# Editing an Antibody Fv Against Nicotinamide-Nucleotide Adenylyltransferase

The target is nicotinamide-nucleotide adenylyltransferase, an enzyme of NAD biosynthesis, from the Asgard group of archaea. The site is a surface of helices and adjoining loops, where an acidic stretch lies among hydrophobic and basic side chains.

Target sequence: MRAMMVGRFQPFHMGHLSAVKYILNEVDELILIIAASQQSHQPTNPFTAGERYDMIHYSLVDELGDISRIIIIPANDIRDNGLWVSHLVRLVPKFDVVYTNNPLTKYLFEQGGKKVRTPPLYERKEYSAAHVRDLIRKGDDSWHELVPQAVIKIIKEIKGENRLKIINATDEVYVPKKLQKS

Starting antibody Fv: VH: EVQLVQSGAEVKKPGASVKVSCKASGYTFTSLHIHWVRQAPGQGLEWIGGINPLLGLTKYRQKFQGRVTMTADTSTSTVYMELSSLRSEDTAVYYCARVGYDEKRRILLQSFDVWGQGTLVTVSS VL: DVQVTQSPSSLSASVGDRVTITCRSSQSSKKNPLLFQISWYLHKPGKAPQLLIYEFSNRFSGVPDRFSGSGSGTDFTLTISSLQPEDFATYYCMQSFSQPATFGQGTKVEIK

All structures and effects on binding described here are predicted by computation, not measured. Residues are numbered sequentially along each chain rather than by an antibody scheme. Binder residues are labelled heavy or light, and the template is the best design so far.

In the starting model, heavy His33 and Asn52 hydrogen-bond to target Asp62, and heavy Leu55 and Leu57 pack around it. CDR-H3 follows the target from Glu63 to Ser68, while CDR-L1 reaches target Pro120 and Tyr122.

## 1. Heavy L54P/L108Y

The first candidate, heavy L54P/L108Y, underperforms the template by a wide margin in silico. In CDR-H2, heavy Leu54 only grazes target Val61, whereas heavy Leu108 in CDR-H3 rests against target Glu63 and Leu64. The candidate has no reliable modelled placement. Proline may distort its loop, or tyrosine may be too bulky, but the effects cannot be separated. Neither edit is kept.

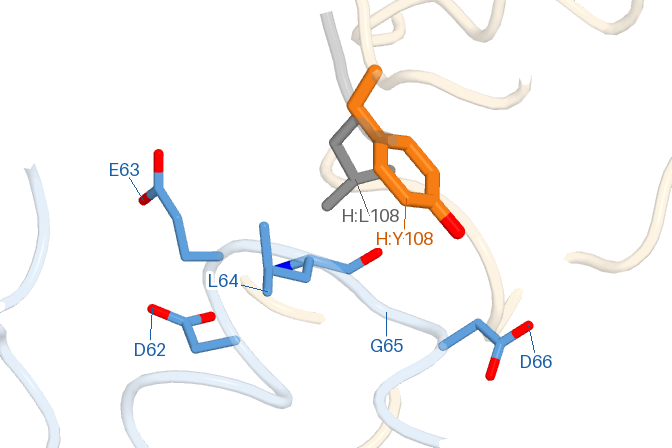
Heavy L108Y overlaid on the template's pose, with the old side chain gray, the new one orange and target Asp62 through Asp66 blue. In every panel, a dashed line is a polar contact in that particular model; the discussion ignores those that don't recur across predictions.

## 2. Heavy R106K

Heavy R106K, in CDR-H3, is expected to reduce affinity sharply. The arginine forms a salt bridge with target Asp66 and a hydrogen bond to target Ser68; with lysine, the binding mode becomes uncertain. Lysine preserves the charge, so the reach and hydrogen-bonding geometry of the flat guanidinium group probably matter here. The template stands.

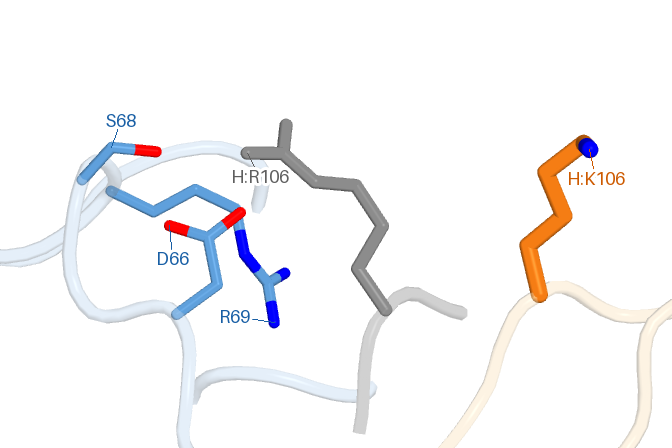
Heavy R106K superimposed on the template's pose, beside target Asp66, Ser68 and Arg69.

## 3. Heavy N52D/light K30R

Pairing heavy N52D with light K30R gives a candidate that greatly underperforms in silico. In the template, heavy Asn52 of CDR-H2 hydrogen-bonds to target Asp62, and light Lys30 of CDR-L1 lies against target Tyr122. The new contacts cannot be assigned with confidence. Aspartate would set one negative charge against another, a plausible penalty, although the light edit may also contribute. Both are dropped.

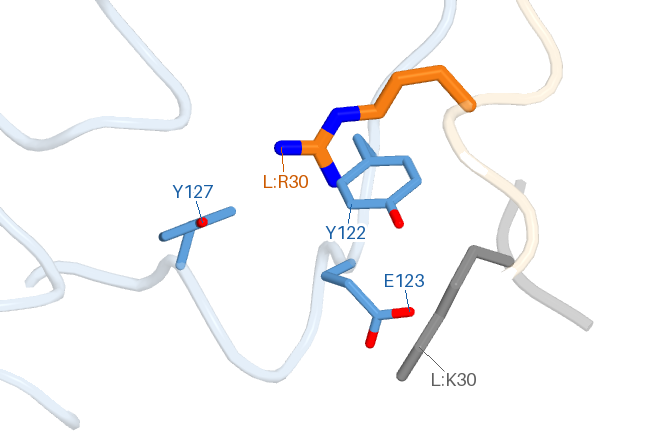
Light K30R laid onto the template's pose, with target Tyr122, Glu123 and Tyr127.

## 4. Heavy Q110A

Shortening a CDR-H3 side chain with heavy Q110A is expected to reduce affinity substantially. The glutamine hydrogen-bonds to target Glu63, which alanine's methyl group cannot do, and no dependable complex emerges. The amide probably helps register the loop against the acidic stretch. Glutamine stays.

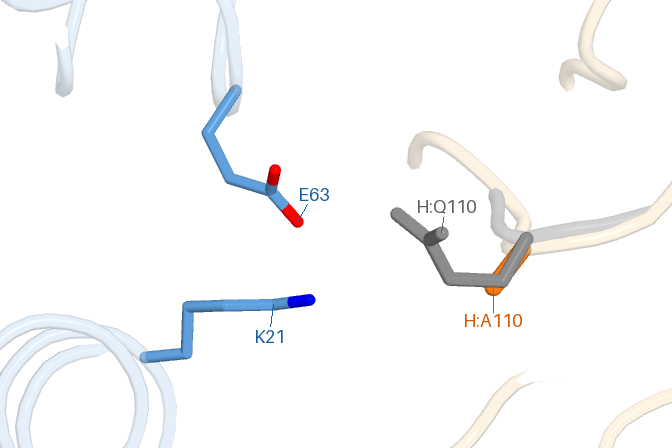
Heavy Q110A placed on the template's pose, near target Lys21 and Glu63.

## 5. Heavy L55M/T58N/R106S

The candidate heavy L55M/T58N/R106S underperforms severely in silico. In CDR-H2, heavy Leu55 nestles against target Tyr58, Val61 and Asp62, while heavy Thr58 skims target Gln149. Heavy Arg106 engages target Asp66 and Ser68. The edited Fv has no trustworthy orientation. Losing the arginine could suffice, given candidate 2, but the other edits are not tested alone. None is retained.

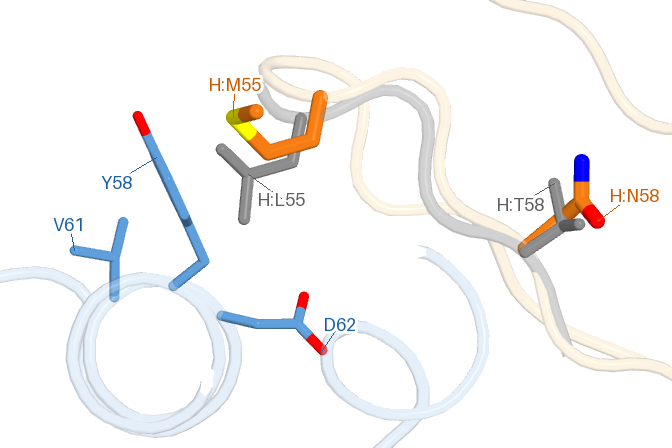
Heavy L55M/T58N overlaid on the template's pose, with target Tyr58, Val61 and Asp62.

## 6. Heavy R105Y

A large reduction in affinity is expected from heavy R105Y. This CDR-H3 arginine makes only glancing contact with target Asn25 and Arg69, yet tyrosine leaves the complex poorly defined. Such marginal contacts do not explain the size of the loss. The loop may need a positive or flexible residue here, and the template keeps its arginine.

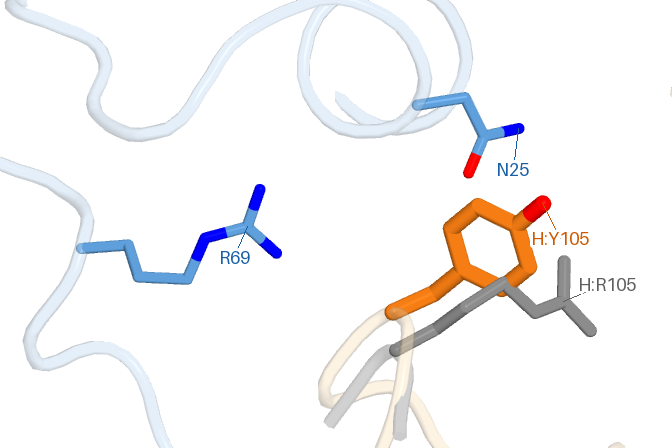
Heavy R105Y with target Asn25 and Arg69.

## 7. Light F97S

Light F97S, in CDR-L3, outperforms the template in silico. Neither phenylalanine nor serine touches the target consistently, so the contacts offer no explanation. A small polar side chain may let the neighbouring loops settle differently in this background. The candidate becomes the template.

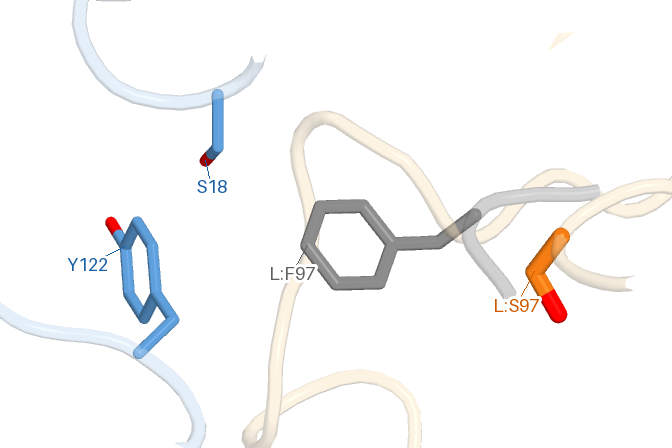
Light F97S with target Ser18 and Tyr122.

## 8. Heavy G100R/I107M

Together, the CDR-H3 edits heavy G100R/I107M are expected to enhance affinity. Heavy position 100 has no persistent target contact before or after. Heavy Ile107 merely brushes target Leu64, whereas methionine packs against it, perhaps because its unbranched chain reaches farther.

Elsewhere in the loop, heavy Tyr101 now leans on target Asp66, and heavy Arg105 hydrogen-bonds to target Asn25. This suggests a better seating of CDR-H3 as a whole, to which either edit could contribute. Both are carried forward.

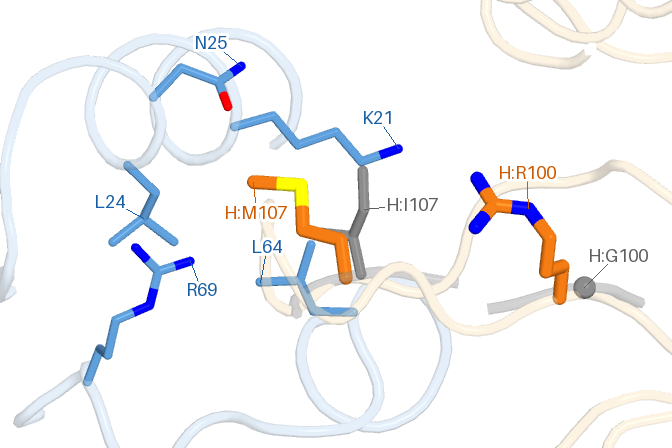
Heavy G100R/I107M with target Lys21, Leu24, Asn25, Leu64 and Arg69.

## 9. Light L34P

With light L34P, predicted affinity is essentially unchanged. The CDR-L1 leucine lies against target Lys21, and proline makes no lasting target contact. Either that packing is worth little, or proline's restraint on the backbone offsets its loss. The edit is not adopted.

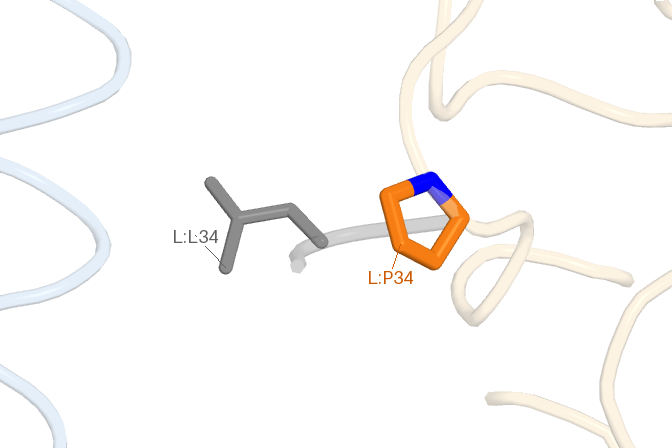
Light L34P, with the template laid onto the candidate's pose and no target residue close enough to draw.

## 10. Light K31I

Light K31I performs on a par with the template in silico. Lysine and isoleucine alike only graze target Tyr122 from CDR-L1. Exchanging a charge for a branched hydrocarbon apparently matters little at this fringe of the interface, and the template is unchanged.

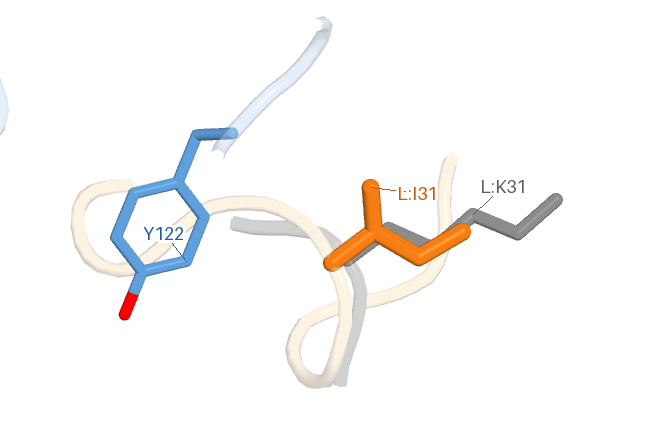
Light K31I beside target Tyr122.

## 11. Light K31I/L34P/P100T

The combination light K31I/L34P/P100T is expected to enhance affinity. The Fv shifts on the target. Where light Leu34 meets target Lys21, light Pro34 instead fits against target Ser18, Tyr22 and Tyr122, and proline rings generally pack well with aromatic side chains. Light Ile31 still just skims target Tyr122, and light position 100, in CDR-L3, has no steady target contact as either residue. Nearby, light Ser98 gains a hydrogen bond to target Glu63.

Light K31I and L34P are each neutral alone. Removing light Pro100 may free CDR-L3 to allow the new orientation, or the edits may cooperate; no candidate isolates P100T. All three enter the template.

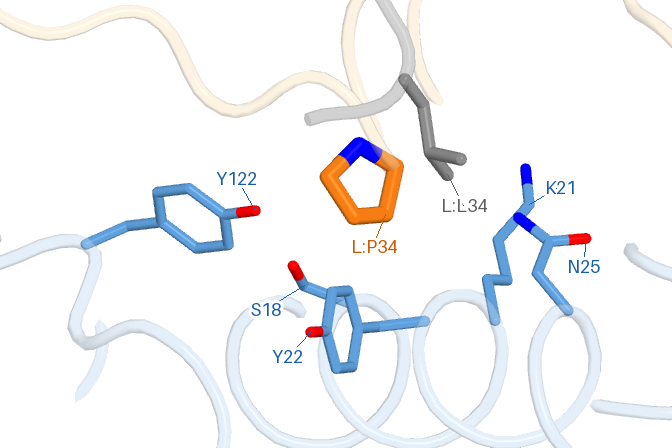
Light L34P with target Ser18, Lys21, Tyr22, Asn25 and Tyr122.

## 12. Heavy L108G

Heavy L108G underperforms the template in silico. The leucine makes a main-chain hydrogen bond with the backbone of target Leu64 and packs against target Leu64 and Gly65. Glycine preserves the bond but gives up the packing, and heavy Tyr101 also loses its contact with target Asp66. The side chain therefore appears both to cover the target and to support CDR-H3, which glycine may loosen. Leucine is retained.

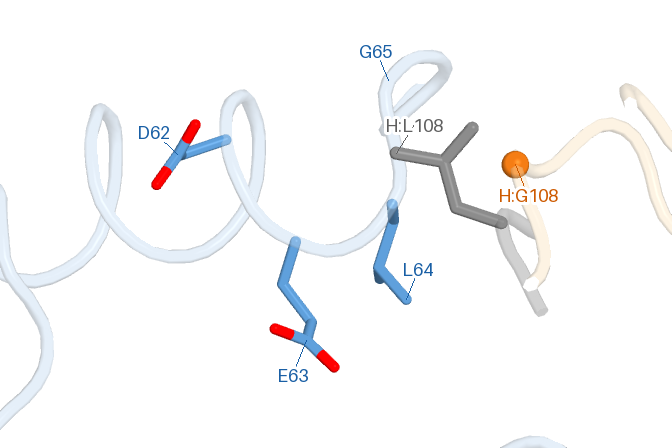
Heavy L108G with target Asp62, Glu63, Leu64 and Gly65.

## 13. Heavy R105K

Little change in affinity is expected from heavy R105K. Lysine loses arginine's hydrogen bond to target Asn25 but keeps the backbone hydrogen bond to target Arg69, so the side-chain bond seems dispensable. Taken with candidate 6, albeit on a different template, this suggests that a long, positive residue suits the position better than an aromatic one. Arginine remains.

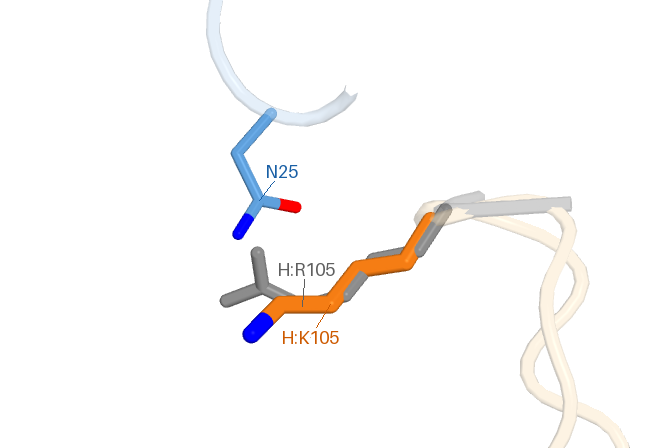
Heavy R105K near target Asn25.

## 14. Light S97F

Light S97F, which restores the starting residue, outperforms the template in silico. Serine has no stable target contact, whereas phenylalanine now packs against the ring of target Tyr127. In candidate 7, the phenylalanine being replaced has no such partner. The intervening shift in orientation probably brings the rings together, showing how a residue's value can depend on its surroundings. The edit is kept.

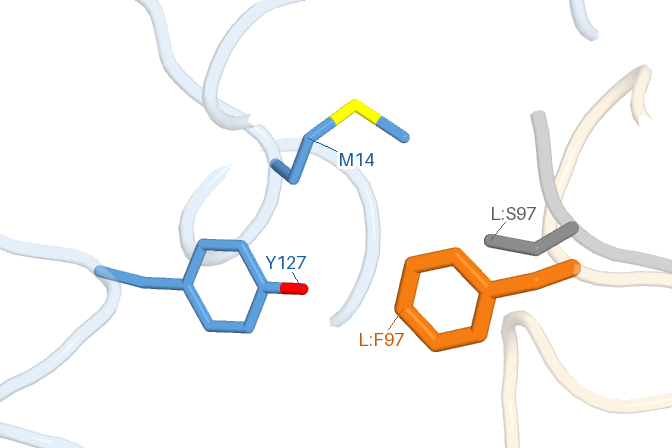
Light S97F with target Met14 and Tyr127.

## The resulting design

Candidate 14 is the best overall and far outperforms the starting Fv in silico, with a confidently modelled interface. Its net edits are heavy G100R/I107M and light K31I/L34P/P100T.

Final sequence: VH: EVQLVQSGAEVKKPGASVKVSCKASGYTFTSLHIHWVRQAPGQGLEWIGGINPLLGLTKYRQKFQGRVTMTADTSTSTVYMELSSLRSEDTAVYYCARVRYDEKRRMLLQSFDVWGQGTLVTVSS VL: DVQVTQSPSSLSASVGDRVTITCRSSQSSKINPPLFQISWYLHKPGKAPQLLIYEFSNRFSGVPDRFSGSGSGTDFTLTISSLQPEDFATYYCMQSFSQTATFGQGTKVEIK

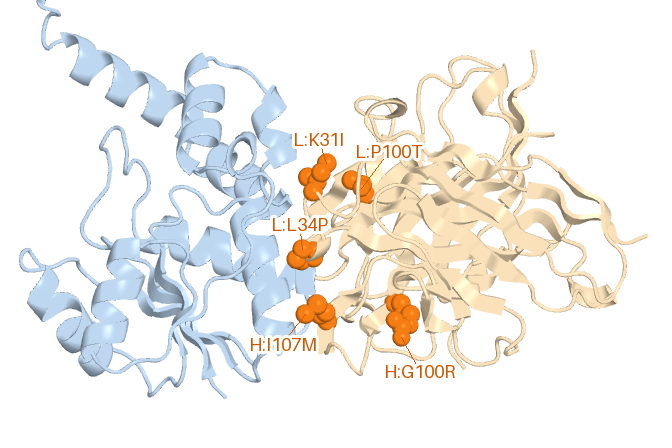
The whole final complex, with the target pale blue, the binder pale orange and side chains that differ from the start as orange spheres.

## What the target wants from a binder

The predictions favor hydrogen-bond donors around target Asp62 and Glu63, supplied in the final model by heavy His33 and Asn52 and light Ser98 and Gln99. Aliphatic side chains flank them: heavy Leu55 and Leu57 cover target Tyr58, Val61 and Ala150, while heavy Met107 and Leu108 cover target Leu64. Heavy Lys59 adds a salt bridge to target Glu145.

On the light chain, the models favor largely nonpolar packing. Light Pro33 and Pro34 meet target Tyr122, and light Leu35 meets target Met14, Leu17 and Ser18. Light Phe97 is favored when it can reach target Tyr127.

In CDR-H3, the predictions support arginine or lysine at heavy 105, arginine at heavy 106 and glutamine at heavy 110. The last two preferences are tested only in the starting design. In the final model, heavy Arg106 lies against the like-charged target Arg69, and heavy Gln110 no longer shows its hydrogen bond.

The predictions argue against tyrosine at heavy 105, lysine at heavy 106, and stripping the side chain from heavy 108 or 110. Less certainly, because the evidence comes from combined edits, they disfavor an acid facing target Asp62 and a bulky ring at heavy 108.